Student: The target is HypA, a hydrogenase maturation factor from Lolliginicoccus, and its sequence, possibly one domain of the protein, is: MHELAITESIVDAVCEHAAGRRVRSVQVEIGALCAVVPDAMHFCFDLATAGTIADGAALDLDIITARARCKACDREFVLVDMILLCDCGSADVDVITGREMCIKSMKVG
The binder is a nanobody, numbered straight along its chain, and it starts as: QVQLVESGGGSVQAGGSLRLSCAASGKTSSIGAMGWFRQAPGKEREGVAALILLDGSTYYADSVKGRFTVSLDNAKNTVYLQMNSLKPEDTALYYCAARRYSDYNTRYSSEDRYWGQGTQVTVSA

Co-folded model of the target and the binder:
Amino acid sequence: MHELAITESIVDAVCEHAAGRRVRSVQVEIGALCAVVPDAMHFCFDLATAGTIADGAALDLDIITARARCKACDREFVLVDMILLCDCGSADVDVITGREMCIKSMKVG
Amino acid sequence: QVQLVESGGGSVQAGGSLRLSCAASGKTSSIGAMGWFRQAPGKEREGVAALILLDGSTYYADSVKGRFTVSLDNAKNTVYLQMNSLKPEDTALYYCAARRYSDYNTRYSSEDRYWGQGTQVTVSA
Repeated sequence: MHELAITESIVDAVCEHAAGRRVRSVQVEIGALCAVVPDAMHFCFDLATAGTIADGAALDLDIITARARCKACDREFVLVDMILLCDCGSADVDVITGREMCIKSMKVG
Repeated sequence: QVQLVESGGGSVQAGGSLRLSCAASGKTSSIGAMGWFRQAPGKEREGVAALILLDGSTYYADSVKGRFTVSLDNAKNTVYLQMNSLKPEDTALYYCAARRYSDYNTRYSSEDRYWGQGTQVTVSA
């Protein structure tokens, strides 16, 4: 997913929720499997907020660790390097965390 | 501290081209992204384009996509904005902006941005 498109969606939602109030900060959870680049997210947020009631708002990025469970051996493990493969050799895994893309909170006033 | 100096603004007829430059000086090793904003008289400031120094990725506002190109000369710490097919609606004061690099789980605010003083672009019909 492209960072500008992500930040534009976040800004649209935030401005709608603010209902005319100035937005001071936004906290966003992004799963590690979304593979966003923090510098890109922050500058794209600057681009997307310019001229809106969210202009100048702080952006707090929380990157959520990717975790999976193997269906073959039932082990839970951290996904490093985004490879969906269990140490037992099975690729039959369920992703538990790491695909989040949500606004956790926002501050207005 | 980072200082940004824009140049290359001017007047041009619709359909013409201009190239803006933004030279960065000071603690330039701390810069993670650079980009362009603009503000027309009586209008809100808007984002135009960005370049991410780490991987060279570029981003454009829909209003300029396909017409403007942002690029970097690393050796000179200079970002360019090539503006083609200019329209009267592109008339604005253009500002260069830079942001310090960031890592995961860090708070960012407007105080982490540096601004140039702007360069005027005027496009006549």

Tutor: The structures and outcomes we discuss are a prediction model's opinion of the interface; none of them is a laboratory measurement.

Student: The first candidate carries R113→N, late in CDR3. Does it bind the target less well than the incumbent, which for now is the starting design?

Tutor: Yes, much less well, by prediction, so the starting design stays. The binder's R113 lies against the target's D46, a helix residue, and forms a salt bridge with it. With N113 the model finds no placement of the nanobody it trusts. Asparagine is shorter and uncharged, so it cannot replace that salt bridge, which probably contributes to the loss.

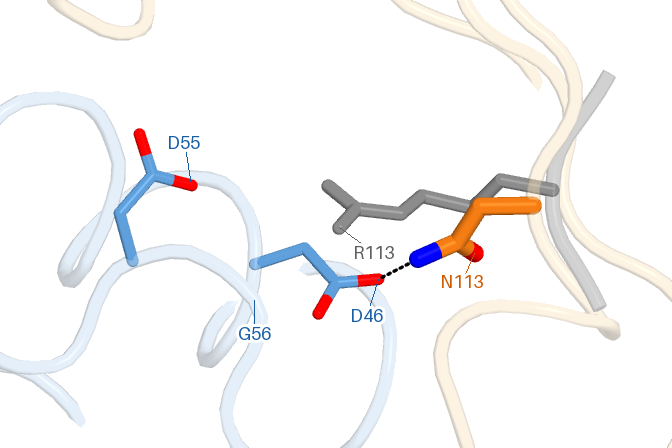
Close-up of R113→N, with the old side chain in gray, the new one in orange and the target's D46, D55 and G56 in blue. Each close-up shows one of several predicted models, with close polar atoms joined by dashes; the discussion ignores those that don't recur across predictions.

Student: Next is Y59→I in CDR2. What would you expect it to do to the strength of binding, if anything?

Tutor: Weaken it, and by a lot, according to the prediction; the edit is dropped. The binder's Y59 touches H2, E3, L4, A40 and C44 of the target and hydrogen-bonds to E3. With I59 there is no dependable pose left to inspect. Isoleucine is greasy enough for L4 but has no polar group to offer E3, and it is smaller than tyrosine. That is a likely reason, though only an inference.

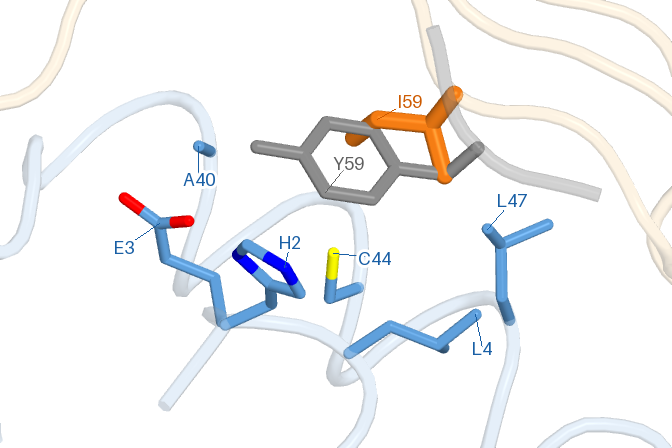
Close-up of Y59→I, with the target's H2, E3, L4, A40, C44 and L47.

Student: Now T106→S in CDR3. True or false: this candidate binds the target less tightly than the incumbent does?

Tutor: False; it is predicted to bind more tightly, and S106 is carried forward. T106 makes only light contact with the target's H42, L59, D60 and L61. In the new model, S106 hydrogen-bonds to H42, and its backbone pairs with the backbone of L61, a strand residue. Serine keeps threonine's hydroxyl but loses a methyl group, and the smaller side chain may let the loop sit closer.

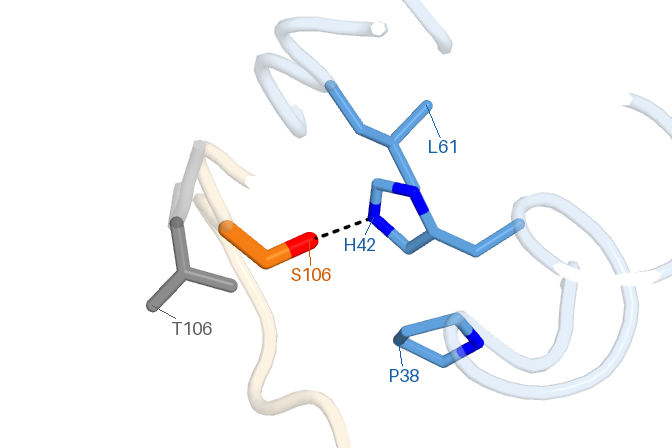
Close-up of T106→S, with the target's P38, H42 and L61.

Student: With S106 in place, take R99→Y, at the start of CDR3. Does it bind less well than the incumbent?

Tutor: Yes, far less well in the model's view, and R99 is retained. That arginine rests on the target's H42 and F43 and forms a salt bridge with D46, the same acid that R113 engages. Y99 yields no pose worth trusting. Tyrosine could still stack on an aromatic residue, but it carries no positive charge for D46, which plausibly matters here.

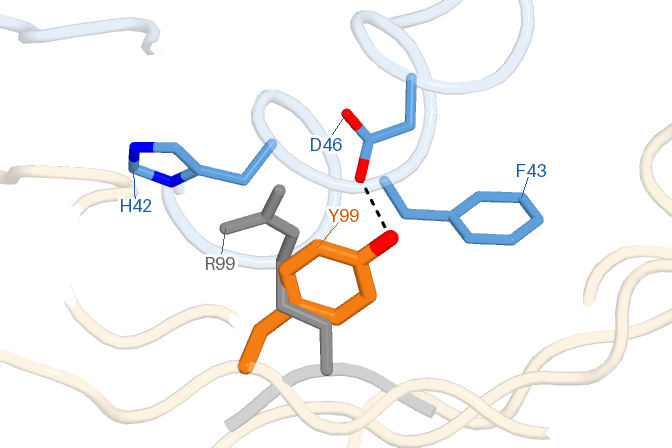
Close-up of R99→Y, with the target's H42, F43 and D46.

Student: S102→N, further along CDR3, swaps one small polar residue for another. What should it do to binding, if anything?

Tutor: Probably weaken it severely; the prediction puts it far behind, and S102 stays. S102 holds the target's D39 twice, once through its backbone and once through its side chain. For N102 the model offers no reliable arrangement, so we cannot see which of those bonds would survive. Asparagine is also polar, but it is bulkier, and the extra size may not fit at this point.

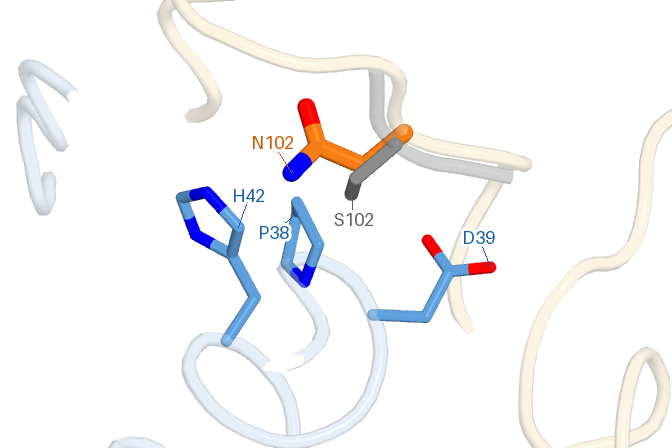
Close-up of S102→N, with the target's P38, D39 and H42.

Student: True or false: Y104→P, also in CDR3, binds the target less tightly than the incumbent?

Tutor: False; binding is predicted to be roughly equal. With no gain, the incumbent keeps Y104. The tyrosine lies against the target's P38 and I63, while P104 keeps P38 and loses I63. Losing that contact costs nothing noticeable in the prediction, so the tyrosine's full size seems not to be essential here.

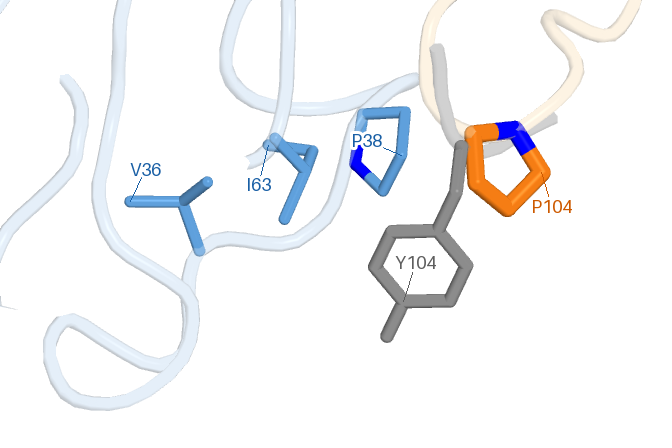
Close-up of Y104→P, with the target's V36, P38 and I63.

Student: G35→T is in CDR1, and G35 makes only slight contact with the target's F43. Does the candidate bind less well than the incumbent?

Tutor: Yes, much less well as modelled, and G35 remains. The slight contact is misleading, because with T35 the model no longer commits to a binding pose. Glycine has no side chain, so any replacement adds bulk. The likely trouble is crowding, either against F43 or inside the nanobody itself; the contacts cannot tell us which.

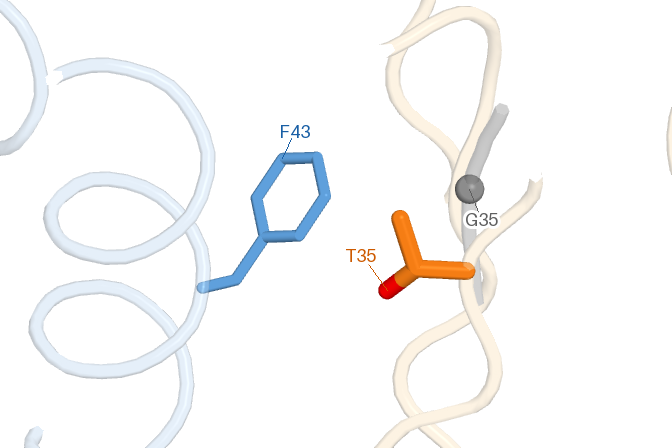
Close-up of G35→T, with the target's F43.

Student: Y108→F in CDR3 removes a single hydroxyl. What would you expect of its binding?

Tutor: Probably a loss: the model ranks it plainly worse, though not disastrously so, and Y108 stays. The contacts do not explain it. Before and after, residue 108 lies against the target's H42 and pairs backbone to backbone with L59. The hydroxyl is the only thing removed, yet no listed contact depends on it.

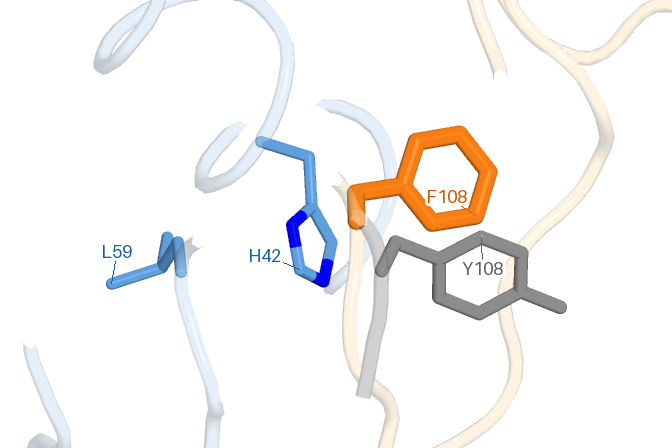
Close-up of Y108→F, with the target's H42 and L59.

Student: A97→V adds a little bulk where CDR3 begins. True or false: it binds less tightly than the incumbent?

Tutor: True, and by a wide margin in the prediction, so A97 is kept. The alanine sits directly against the target's F43. With V97 the predicted complex loses its definition. Valine is only slightly larger and just as greasy, so size is the likelier problem than polarity. It recalls G35→T, where added bulk near the same phenylalanine also fared badly.

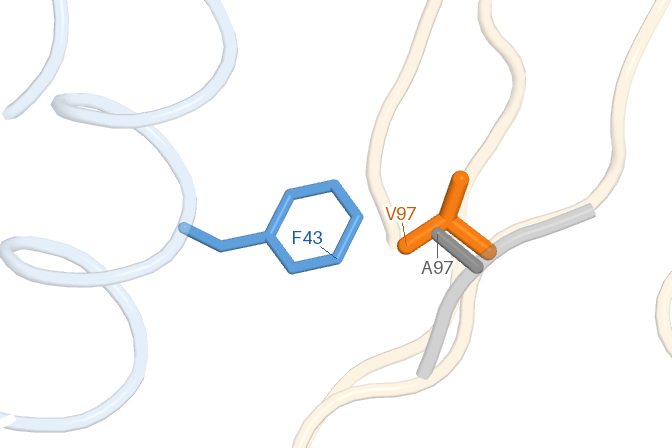
Close-up of A97→V, with the target's F43.

Student: Y101→R is in CDR3, where Y101 only grazes the target's D39. Is the candidate a weaker binder than the incumbent?

Tutor: No, it is predicted to bind better, and R101 joins S106 in the incumbent. The contact list hardly helps, since R101 grazes D39 just as lightly as the tyrosine did and forms no salt bridge. A positive charge near an acidic residue could still be favorable at a distance, but that is a tentative reading.

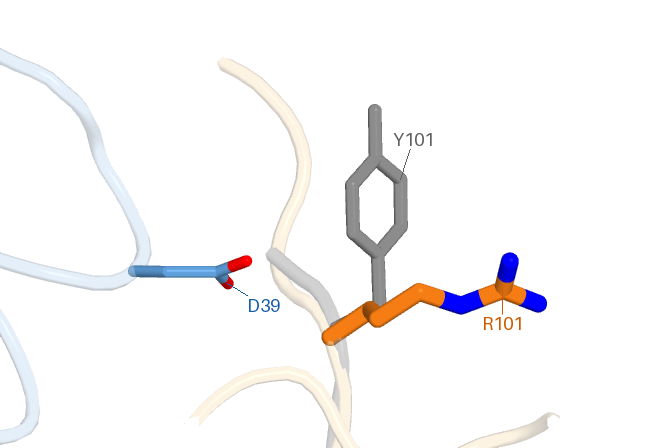
Close-up of Y101→R, with the target's D39.

Student: Back to position 113, this time with R113→K. What might it do to the strength of binding?

Tutor: Probably nothing; the prediction calls it level, and R113 stays. K113 keeps both the contact and the salt bridge with the target's D46, as you might expect from another long, positively charged side chain. Elsewhere, S102 of the binder gains contact with P38 and D39, while Y59 loses some with E3. Those shifts bring no clear net change.

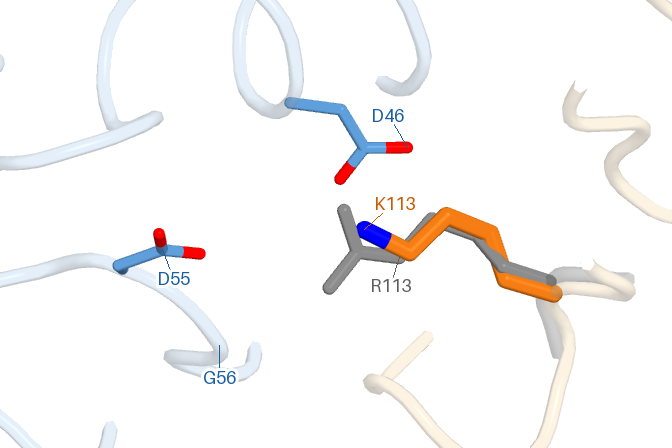
Close-up of R113→K, with the target's D46, D55 and G56.

Student: Position 108 returns as Y108→I. True or false: it binds less tightly than the incumbent?

Tutor: False; the two are predicted to be about equal, so Y108 is not replaced. I108 still touches the target's H42 and keeps the backbone pairing with L59. Nearby, the binder's Y104 gains a hydrogen bond to the backbone of V36, with no visible benefit overall. So an aromatic ring is not strictly needed at 108, which makes the poorer showing of phenylalanine harder to explain.

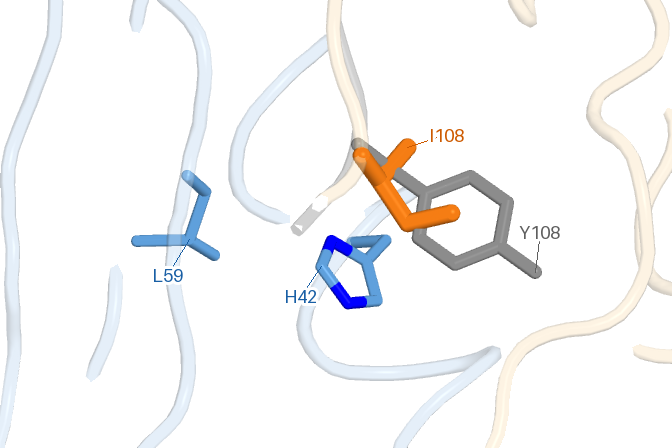
Close-up of Y108→I, with the target's H42 and L59.

Student: Y104→V trims the side chain that proline replaced earlier. Does it bind less well than the incumbent?

Tutor: No, just as well, if the model is right, and the incumbent is unchanged. V104 keeps the contact with the target's I63 and gives up P38, the reverse of what proline did. Either half of the tyrosine's contact seems to be enough. Valine and isoleucine are both greasy, so their contact is a natural one.

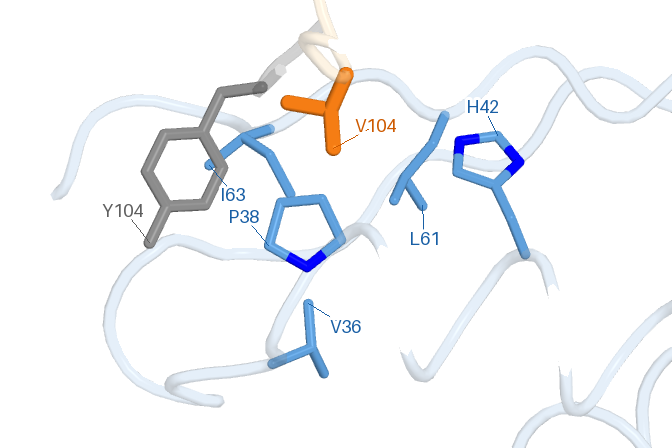
Close-up of Y104→V, with the target's V36, P38, H42, L61 and I63.

Student: R113→I takes the charge away from position 113 altogether. What would you expect?

Tutor: Probably no change: it is predicted to match the incumbent, which keeps R113. I113 has only faint contact with the target's F43 and D46, and the salt bridge is gone. So that bridge is not indispensable, at least in this background. Asparagine's failure therefore cannot be put down to lost charge alone. It was also tried before S106 and R101 were present, so the comparison is not a clean one.

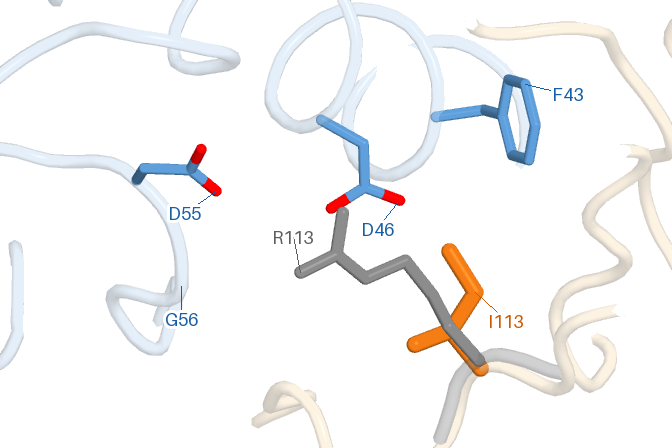
Close-up of R113→I, with the target's F43, D46, D55 and G56.

Student: Y108→R puts a charge where phenylalanine and isoleucine have been tried. True or false: it binds less tightly than the incumbent?

Tutor: False; it is expected to bind more tightly, and R108 is carried forward alongside S106 and R101. Yet the listed contacts are the same as the tyrosine's: R108 touches the target's H42 and pairs backbone to backbone with L59. The gain has no visible source. Arginine's charge may suit a target surface rich in acidic residues, but no new salt bridge appears.

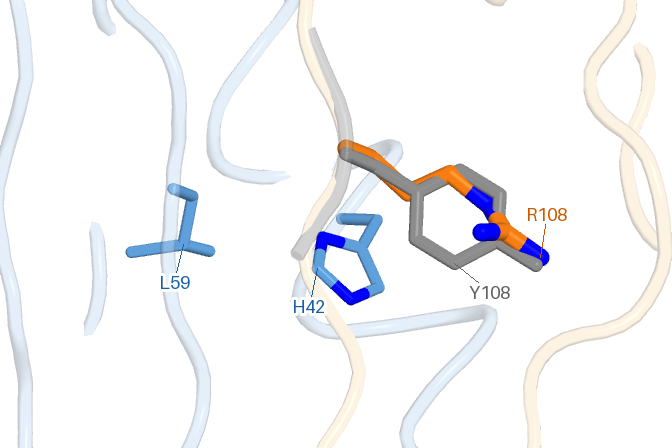
Close-up of Y108→R, with the target's H42 and L59.

Student: Y104→E places a negative charge at position 104. Does the candidate bind less well than the incumbent?

Tutor: No, about equally well, by prediction, and Y104 stays. In the current incumbent the tyrosine touches only the target's I63, and E104 does the same. An acid beside a greasy isoleucine is not an obvious match, but the model sees no penalty. This position seems to tolerate very different side chains.

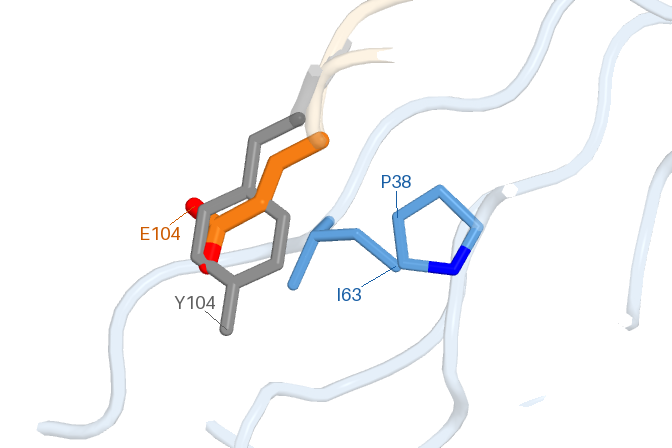
Close-up of Y104→E, with the target's P38 and I63.

Student: Next door, D103→T removes a negative charge. What would you expect it to do, if anything?

Tutor: Probably nothing; the model scores it level with the incumbent, and D103 is kept. Both D103 and T103 only skim the target's P38. With so little contact to lose or gain, a neutral result is unsurprising.

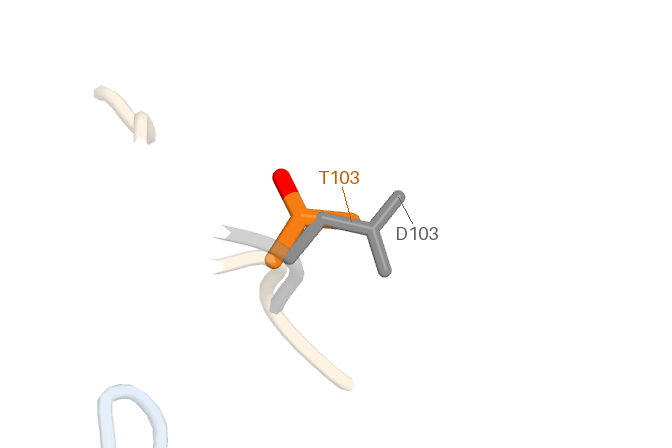
Close-up of D103→T, where no target residue is close enough to be drawn.

Student: R107→K keeps the charge in CDR3 but changes its carrier. True or false: it binds less tightly than the incumbent?

Tutor: False; binding is predicted to be much the same, so R107 stays. The arginine touches the target's D60 and forms a salt bridge with it. K107 keeps the contact, but the salt bridge is no longer seen. The positive charge is still close to the acid, which may be why so little changes.

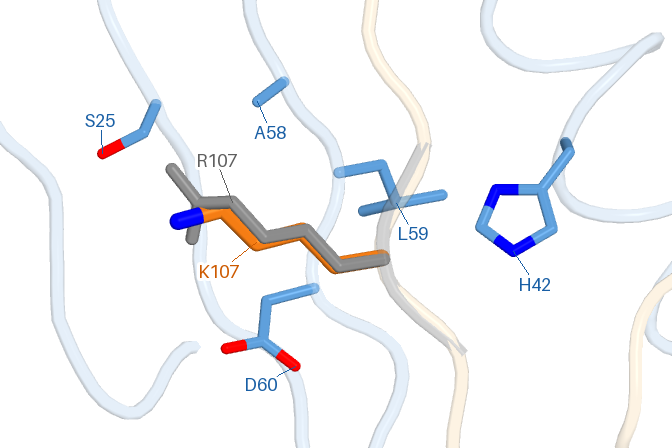
Close-up of R107→K, with the target's S25, H42, A58, L59 and D60.

Student: Then A50→L in CDR2, where the alanine lies against the target's F43. Is it a weaker binder than the incumbent?

Tutor: Yes, far weaker by the model's estimate, and A50 remains. With L50 the model cannot settle on a believable complex. Leucine is greasy like alanine but considerably larger, so crowding near F43 is the likely cause.

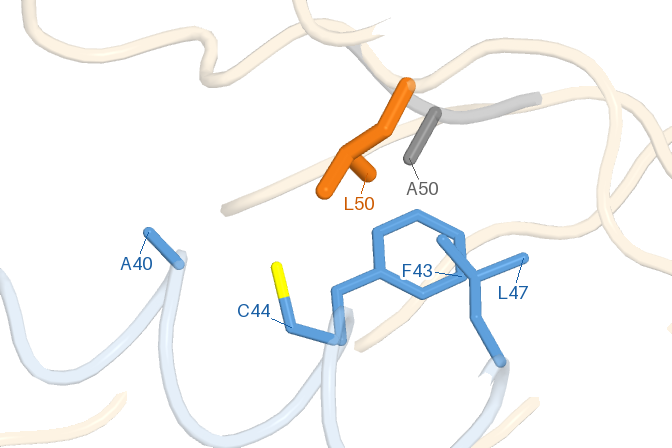
Close-up of A50→L, with the target's A40, F43, C44 and L47.

Student: Which design is the overall best, then?

Tutor: The incumbent with T106→S, Y101→R and Y108→R, which is predicted to bind far better than the starting design. Its sequence is: QVQLVESGGGSVQAGGSLRLSCAASGKTSSIGAMGWFRQAPGKEREGVAALILLDGSTYYADSVKGRFTVSLDNAKNTVYLQMNSLKPEDTALYYCAARRRSDYNSRRSSEDRYWGQGTQVTVSA

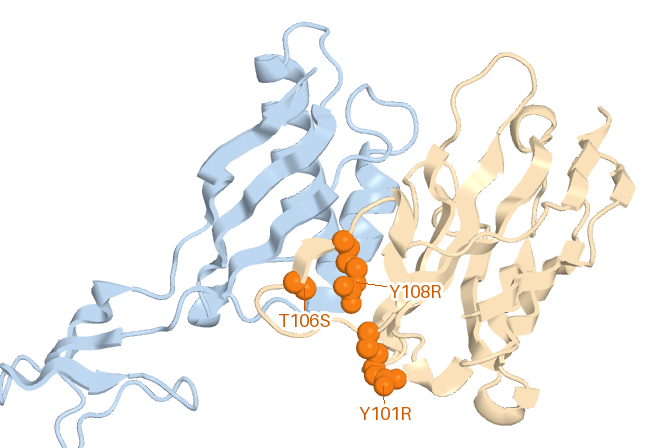
The whole final complex, with the target in pale blue, the binder in pale orange and the side chains that differ from the start as orange spheres.

Student: What does this target want from a binder?

Tutor: The predictions favor small residues around the target's F43: glycine at 35 and alanine at 97 and 50. Each larger replacement tried there fared far worse, so avoid adding bulk. They also favor tyrosine at 59, which combines greasy contact with a hydrogen bond to E3, arginine at 99 for D46, and serine at 102 beside D39. Each of those rests on a single failed substitution, so the exact requirement is uncertain.

Serine suits 106, where it reaches H42 and L61. Arginine is favored at 101 and 108, though the contacts do not show why. At 108 isoleucine matches tyrosine, while phenylalanine is worse.

Position 113 accepts arginine, lysine or isoleucine; asparagine is the one to avoid, with the caution that it was tested in an earlier background. Lysine can stand in for arginine at 107. Position 104 takes tyrosine, proline, valine or glutamate, and 103 takes aspartate or threonine, so these two are the freest places to vary.